An aspartate sits in the middle of a helix on Immunity protein 51, from Pseudomonadota, with acidic neighbors on one side and a greasy leucine and valine on the other. This mixed surface is the target for a 121-residue nanobody, which starts out draping its binding loops (CDR1, CDR2 and CDR3) over the helix.

Target sequence: MAISLFCYSSHAAEDVEGILDLLSVRHREFFAGKFLLSSVDDLEGAATCSDSISLEIALEHGMRASCFFLIYLNDKSAAGLLPKVETIIKNALGDSNVLILFNNEERR

Starting nanobody: QVQLQESGGGLVQPGGSLRLSCAASGFTVSDALMSWVRQAPGEGREWVSVISRYVGFTYYVDSVKGRFTIARDNVKNTLYLLMDSLKSDDTAVYYCAKLDGRESGPEFDYWGQGTQVTVSS

The predicted pose of the binder on its target:
């Protein structure tokens, strides 16, 4: 099973896209070969069952999410670096504006 | 086909200004993560400035903050680097880059051929 962080945010999807773009360059050497940051999924125009499920999951953990994205772990040996990834994301988006779930289940 | 062509480099005295241009084809500049990268002789590449897709959030390396400005012109499909208050340490070849760093890794980056900036009294 692939390891992923599900990152829900109360920020608008296009703002998160821009922030992640800058993070991907700023931390490029750290992420390269280890972690991939996905495209941002906009939940505010949601009409699909998948979007509704994502909104419900975030709400169960206390957030009205506007968007989400995934961080994939491409190199299992880098799993010990996940706390640093989480810190980078929280600092960039604001701790109260992002909800990070390990494999969409465990809050981090 | 993605192509990037830099221009606007040259010889300038300390305290001077230059505007670098990067004419892009094969894609829309505002839809891409774009960067200026410089390389001084005998040194590694340094990310000078980055502009994000769409919204256009910007990043600058500390040594150029307040002196350099990255900008896009969507009509001309061109990326700019406006360089003010130039110092000898800014001497380098400057490259325009289209990055694909979030989903595909650095092997899908596109680079121009570079333009030389020389700051010398």
């Amino acid at each position: 099973m692939a390891i992923s962080l599900f990152c829900y945010s109360s920020h608008a999807a296009e703002d998160v896209e821009g922030i992640l773009d800058l993070l991907s360059v700023r931390h490029r050497e750290f992420f390269a070969g280890k972690f991939l940051l996905s495209s941002v999924d906009d939940l505010e125009g949601a009409a699909t069952c998948s979007d509704s499920i994502s909104l419900e999951i975030a709400l169960e953990h206390g957030m009205r999410a506007s968007c989400f994205f995934l961080i994939y772990l491409n190199d299992k040996s880098a799993a010990g670096l996940l706390p640093k990834v989480e810190t980078i994301i929280k600092n960039a988006l604001g701790d109260s504006n992002v909800l990070i779930l390990f494999n969409n289940e465990e809050r981090r | 086909q993605v192509q990037l062509q830099e221009s606007g480099g040259g010889l300038v005295q300390p305290g001077g200004s230059l505007r670098l241009s990067c004419a892009a084809s094969g894609f829309t500049v505002s839809d891409a993560l774009m960067s200026w990268v410089r390389q001084a002789p005998g040194e590694g590449r340094e990310w000078v400035s980055v502009i994000s897709r769409y919204v256009g959030f910007t990043y600058y390396v500390d040594s150029v903050k307040g002196r350099f400005t990255i900008a896009r012109d969507n009509v001309k499909n061109t990326l700019y680097l406006l360089m003010d208050s130039l110092k000898s340490d800014d001497t380098a070849v400057y490259y325009c880059a289209k990055l694909d760093g979030r989903e595909s890794g650095p092997e899908f980056d596109y680079w121009g051929q570079g333009t030389q900036v020389t700051v010398s009294s």

Every structure and outcome here is a computed prediction, with no binding measured. Residues are numbered sequentially along each chain, not by an antibody scheme. Each trial makes one replacement in the current lead, the best design so far.

## Trial 1: Thr58

Problem: What does histidine in place of Thr58 do in the nanobody's CDR2?

Solution: Predicted binding is essentially unchanged, so threonine stays. Either side chain only grazes the target's Leu22. Small shifts elsewhere, including a new hydrogen bond from binder Ser52 to target Asp21, bring no net advantage.

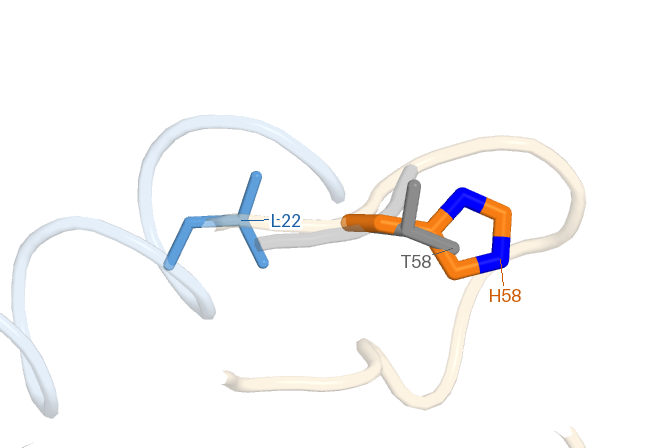
Histidine (orange) in place of Thr58 (gray), with the target's Leu22 in blue. Dashes in these pictures mark polar contacts in a single prediction; a bond that most other predictions lack is treated as absent in the text.

## Trial 2: Arg102

Problem: How does the design fare with isoleucine in place of Arg102, in CDR3?

Solution: It is expected to be a weaker binder. Arginine forms salt bridges with the target's Glu17 and Asp21, lies against Leu20, Ser24 and Leu37, and hydrogen bonds to the backbone of Leu37 and Ser38. The variant has no reliably modelled position, but a purely hydrocarbon side chain probably suits this polar spot poorly.

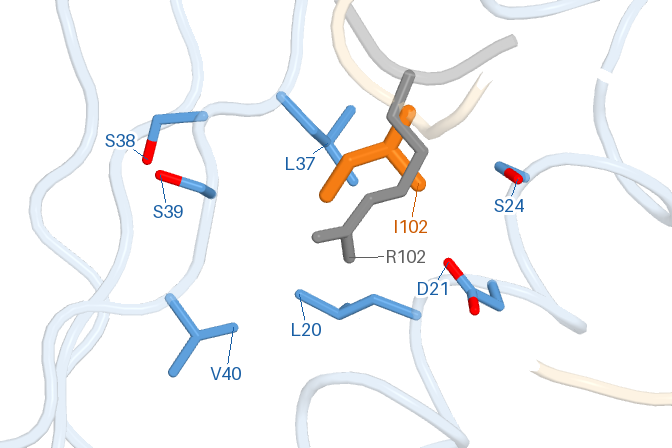
Isoleucine in place of Arg102, with target residues including Leu20, Asp21, Ser24 and Leu37.

## Trial 3: Val55

Problem: What follows from tryptophan in place of Val55, in CDR2?

Solution: The replacement is predicted to diminish binding sharply. Valine rests against the target's Glu14, at one end of the site. The much larger ring may be hard to accommodate, though the modelled complex is too uncertain to show a clash.

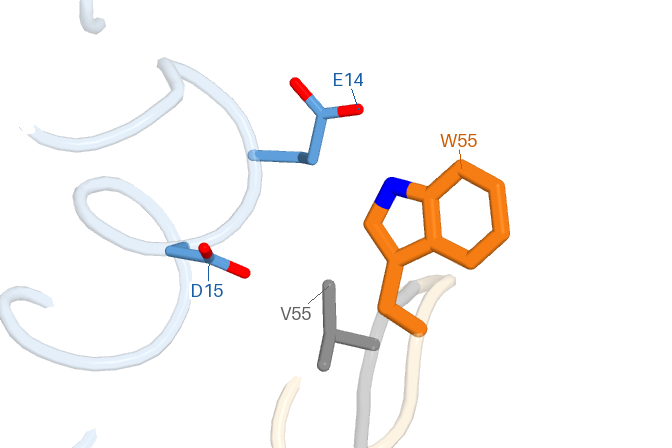
Tryptophan in place of Val55, with the target's Glu14 and Asp15.

## Trial 4: Arg53

Problem: Does alanine in place of Arg53, also in CDR2, help or hurt?

Solution: It is expected to hurt. Arginine pairs its positive charge with the target's Glu17 and Asp21, and a backbone hydrogen bond also links it to Asp21. Alanine's contacts cannot be assigned with confidence, but it cannot form salt bridges, which is the likely cost.

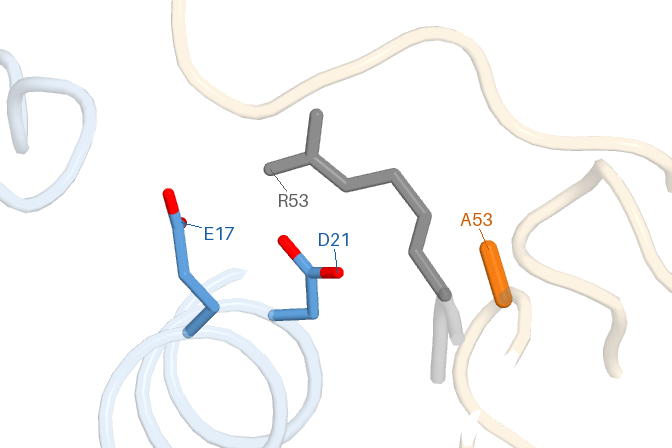
Alanine in place of Arg53, with the target's Glu17 and Asp21.

## Trial 5: Asp109

Problem: What happens with tryptophan in place of Asp109, near the end of CDR3?

Solution: This design is expected to be a far weaker binder. Aspartate makes a salt bridge with the target's Arg28, and without it no dependable arrangement of the complex emerges. Lost charge, added bulk or both could be responsible.

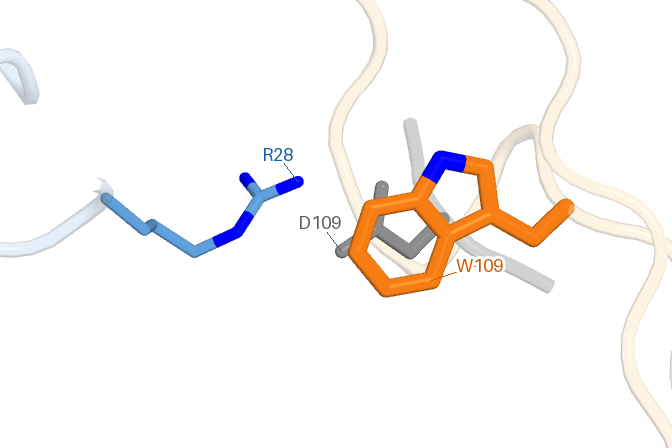
Tryptophan in place of Asp109, with the target's Arg28.

## Trial 6: Val55

Problem: How does CDR2 respond to glycine in place of Val55?

Solution: Removing the side chain is predicted to diminish binding. Glycine has nothing to match valine's contact with the target's Glu14, and it may loosen the loop. Both ideas are tentative, since the variant's placement is unclear.

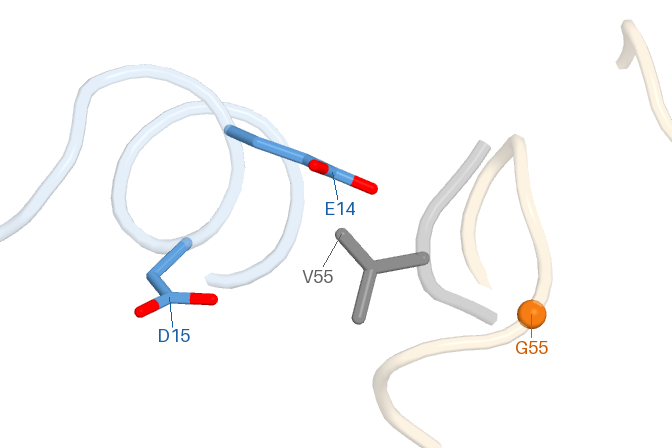
Glycine in place of Val55, with the target's Glu14 and Asp15.

## Trial 7: Glu103

Problem: What is the effect of aspartate in place of Glu103, in CDR3?

Solution: It is expected to hurt badly. Glutamate hydrogen bonds to the target's Ser39, in a loop beside the helix. Aspartate keeps the charge but is one carbon shorter, so it may fall short of that loop, although there is no trustworthy structure to confirm this.

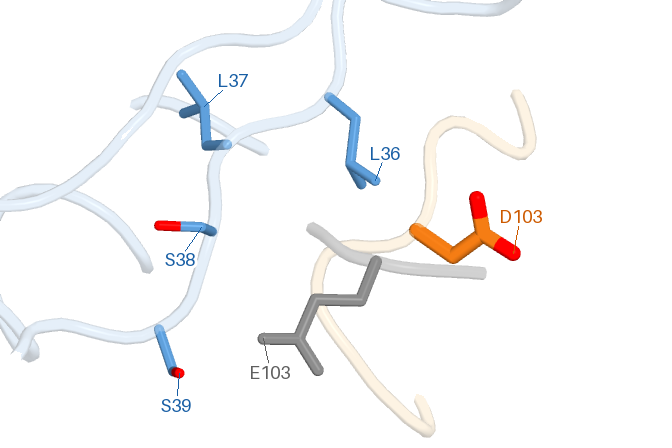
Aspartate in place of Glu103, with the target's Leu36, Leu37, Ser38 and Ser39.

## Trial 8: Val55

Problem: Where does tyrosine in place of Val55 leave the nanobody?

Solution: A weaker binder is expected. A long aromatic side chain replaces the compact one beside the target's Glu14, and its contacts are unresolved. As with tryptophan, the shape may be a poor match.

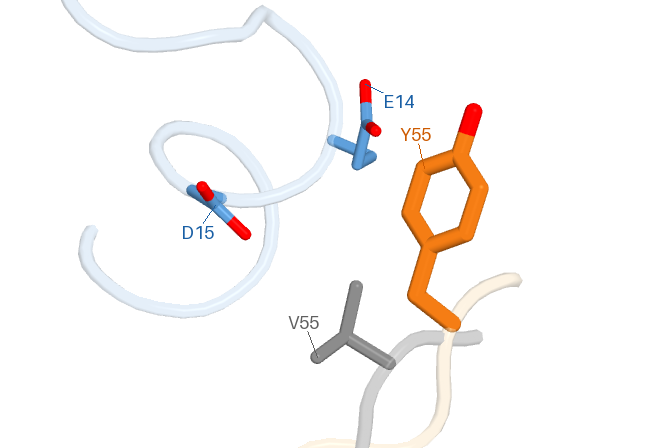
Tyrosine in place of Val55, with the target's Glu14 and Asp15.

## Trial 9: Val55

Problem: What about a close chemical relative, leucine in place of Val55?

Solution: Leucine is also predicted to diminish binding, again without a convincing fit to the target. Larger and smaller residues alike trail valine, which suggests that its short, branched shape suits this turn of CDR2, perhaps apart from any contact with target Glu14. The starting design is still the current lead.

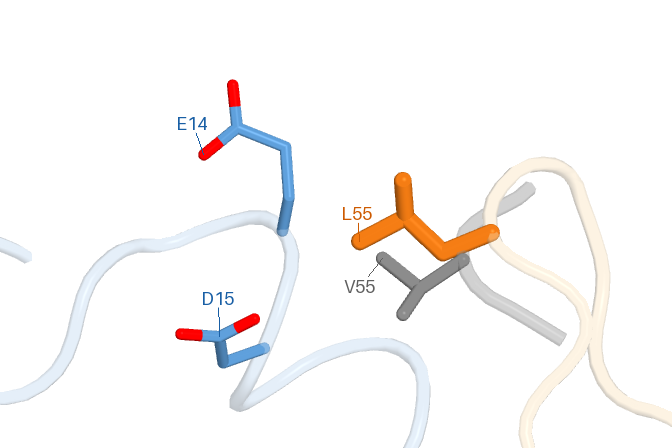
Leucine in place of Val55, with the target's Glu14 and Asp15.

## Trial 10: Arg102

Problem: What comes of histidine in place of Arg102, in CDR3?

Solution: This replacement is predicted to boost binding greatly, and the design becomes the current lead. Arginine's salt bridges give way to a hydrogen bond with the target's Glu17 and a backbone hydrogen bond with Asp21. Histidine nestles against target Leu20 and Asp21 while still bonding to the backbone of Leu37 and Ser38. Its compact ring, able to donate and accept hydrogen bonds, may fit between the helix and that neighboring stretch better than a long, flexible arginine.

Elsewhere, binder Tyr59 gains contact with target Arg26, binder Val55 leaves target Glu14, and binder Glu103 comes near the like charge of target Asp21.

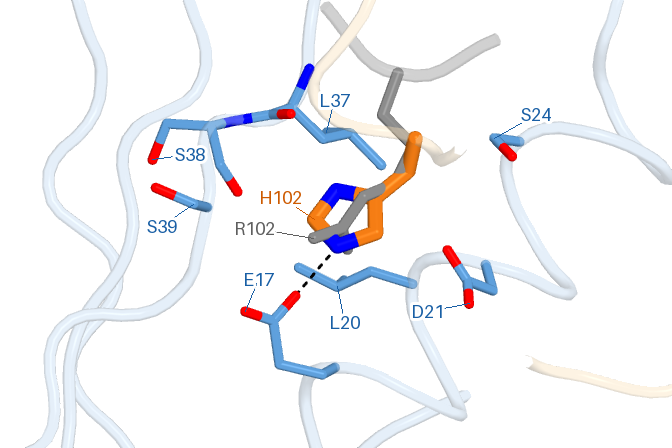
Histidine in place of Arg102, with target residues including Glu17, Leu20, Asp21, Leu37 and Ser38.

## Trial 11: Asp109

Problem: How does the new lead fare with glycine in place of Asp109?

Solution: It is expected to be a much weaker binder. The salt bridge to the target's Arg28 disappears, and glycine makes no lasting contact of its own. The binder's Ser52 and Arg53 also lose contacts with target Asp21, so the charge pair may help seat the whole nanobody.

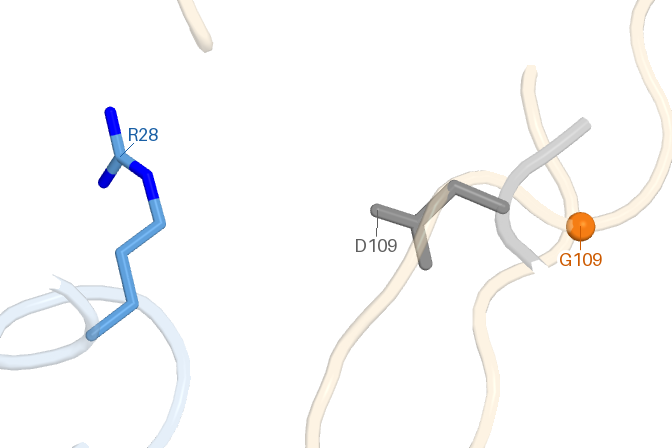
Glycine in place of Asp109, with the target's Arg28.

## Trial 12: Pro106

Problem: Does lysine in place of Pro106, in CDR3, help or hurt?

Solution: It is expected to help, and Lys106 joins His102 in the current lead. Proline only brushes the target's Arg28, and lysine has no consistent partner, so the contacts do not explain the gain. A change in loop flexibility or overall charge is possible.

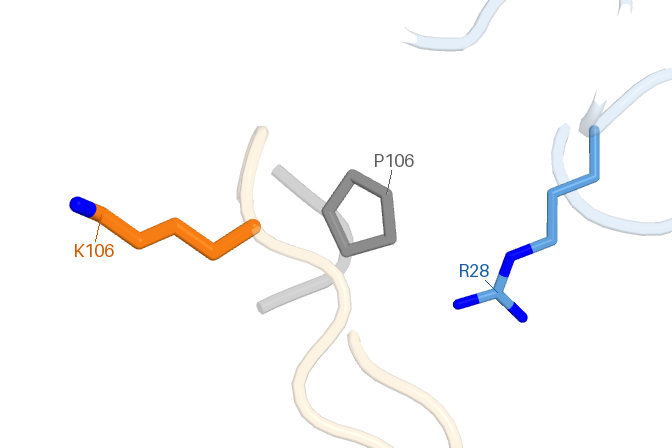
Lysine in place of Pro106, with the target's Arg28.

## Trial 13: Leu99

Problem: What does arginine in place of Leu99 do near the start of CDR3?

Solution: It is predicted to diminish binding substantially. Leucine's hydrophobic contact with the target's Val25 is traded for a hydrogen bond to Ser24, and binder Asp109 loses its salt bridge with target Arg28. The new positive charge may disturb that pair. Gains elsewhere, including a salt bridge from binder Arg53 to target Glu17, do not compensate.

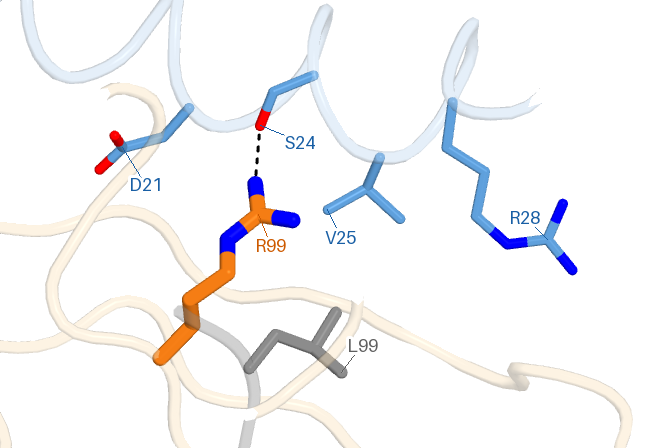
Arginine in place of Leu99, with the target's Asp21, Ser24, Val25 and Arg28.

## Trial 14: Leu33

Problem: What happens in CDR1 with valine in place of Leu33?

Solution: Binding is predicted to stay about level, and the current lead keeps leucine. Leucine touches the target's Asp21 and Val25, whereas the shorter valine reaches only Asp21. Other binder residues also cover target Val25, which may make the loss tolerable.

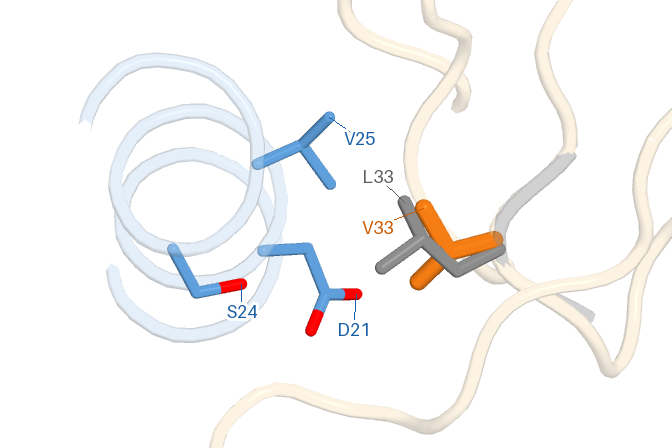
Valine in place of Leu33, with the target's Asp21, Ser24 and Val25.

## Trial 15: His102

Problem: With Lys106 now in the binder, what is the effect of arginine in place of His102?

Solution: Going back is expected to hurt considerably. Arginine recovers its salt bridges with the target's Glu17 and Asp21, but histidine's close packing and backbone hydrogen bond with Asp21 are gone, and binder Tyr59 parts from target Arg26. Fit seems to matter more here than charge pairing.

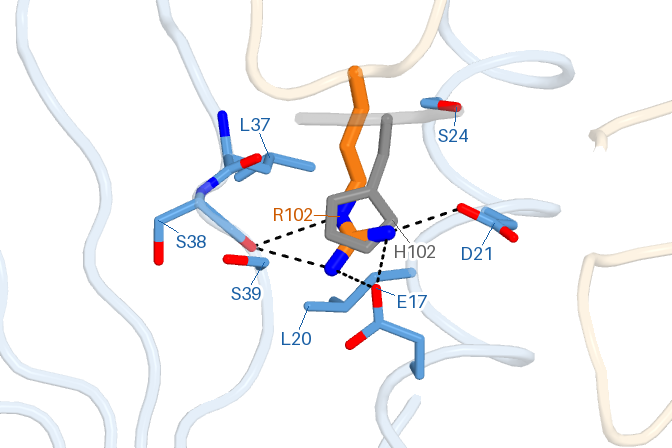
Arginine in place of His102, with target residues including Glu17, Asp21, Ser24 and Leu37.

## Trial 16: Asp109

Problem: How does tryptophan in place of Asp109 behave in a binder carrying His102 and Lys106?

Solution: Once again, a far weaker binder is expected. The acidic partner for the target's Arg28 is gone, and the nanobody cannot be placed with any assurance. Since tiny glycine also fares poorly, the missing charge is a likelier common cause than bulk.

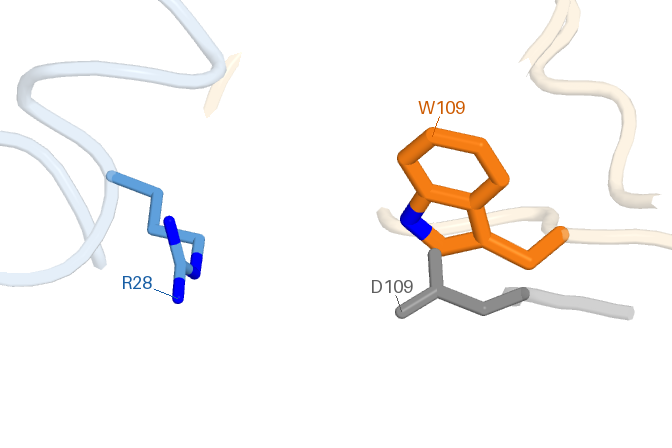
Tryptophan in place of Asp109, with the target's Arg28.

## Trial 17: Phe57

Problem: What follows from asparagine in place of Phe57, in CDR2?

Solution: The replacement is predicted to diminish binding steeply. Phenylalanine spreads across the target's Asp15, Gly18, Ile19 and Leu22, while asparagine retains only Leu22. Binder Arg53 also loses its backbone hydrogen bond with target Asp21. A glycine leaves a shallow hollow on a helix, which a flat ring probably fills better than a small polar amide.

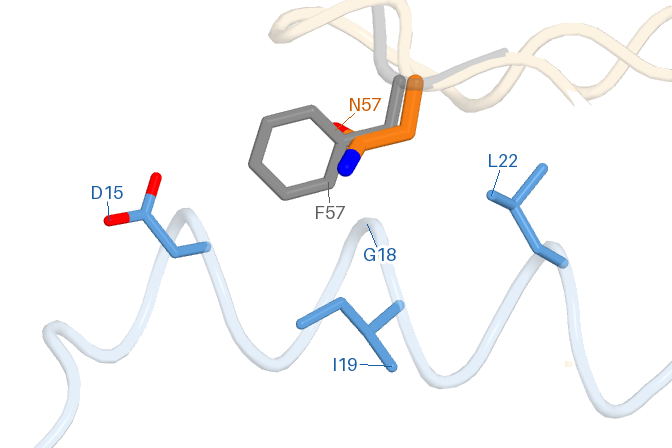
Asparagine in place of Phe57, with the target's Asp15, Gly18, Ile19 and Leu22.

## Trial 18: His102

Problem: How does CDR3 respond to asparagine in place of His102?

Solution: This is expected to hurt a great deal, so histidine stays. Its network with the target's Glu17, Leu20, Asp21, Leu37 and Ser38 shrinks to a backbone-to-backbone hydrogen bond with Leu37. The binder's Ser52 and Tyr59 also lose contact with target Leu22 and Arg26, respectively. Asparagine is polar too, but apparently lacks the ring's reach and packing surface.

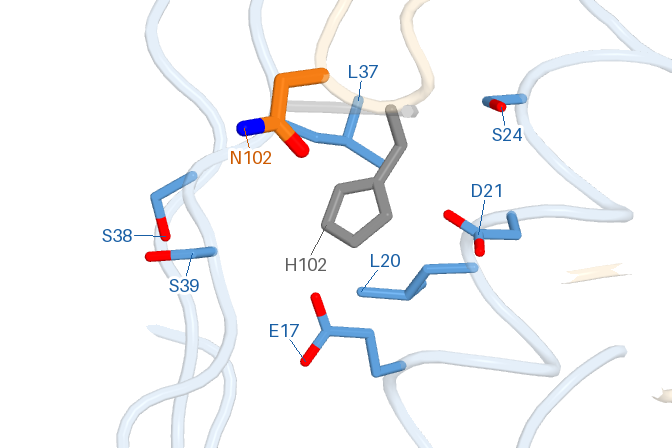
Asparagine in place of His102, with target residues including Glu17, Leu20, Asp21 and Leu37.

## The best design

The best design carries histidine in place of Arg102 and lysine in place of Pro106. It is expected to be a much stronger binder than the starting nanobody, though confidence in its modelled interface is only moderate.

Final nanobody: QVQLQESGGGLVQPGGSLRLSCAASGFTVSDALMSWVRQAPGEGREWVSVISRYVGFTYYVDSVKGRFTIARDNVKNTLYLLMDSLKSDDTAVYYCAKLDGHESGKEFDYWGQGTQVTVSS

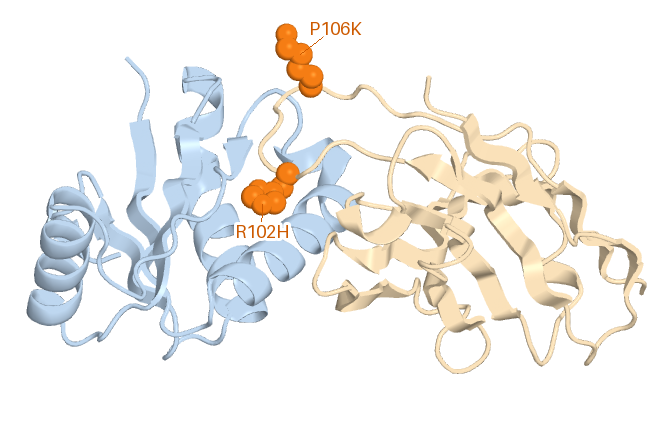
The whole final complex, with the target in pale blue, the binder in pale orange and its changed side chains, His102 and Lys106, as orange spheres.

## What this target wants

The predictions favor hydrophobic cover along the target's helix: an aromatic ring at binder position 57 over target Gly18, and leucine at 99 against target Val25. The binder's Trp47, Val50 and Tyr59 complete the cover around target Leu22 and Val25, though no trial tests them.

Around the target's acidic Glu17 and Asp21, they favor arginine at binder position 53 and, above all, histidine at 102, which also reaches the backbone of target Leu37 and Ser38. At the edges, they prefer aspartate at binder position 109 to pair with target Arg28, and glutamate over aspartate at 103, beside target Ser39. Valine at 55 and lysine at 106 are preferred as well, without clear support from their contacts.

The binder's positions 33 and 58 tolerate the replacements tried. The predictions argue against removing the charge at 53 or 109, putting polar or charged side chains at 57 or 99, resizing Val55, and assuming that a salt bridge at 102 is worth more than a well-fitted ring.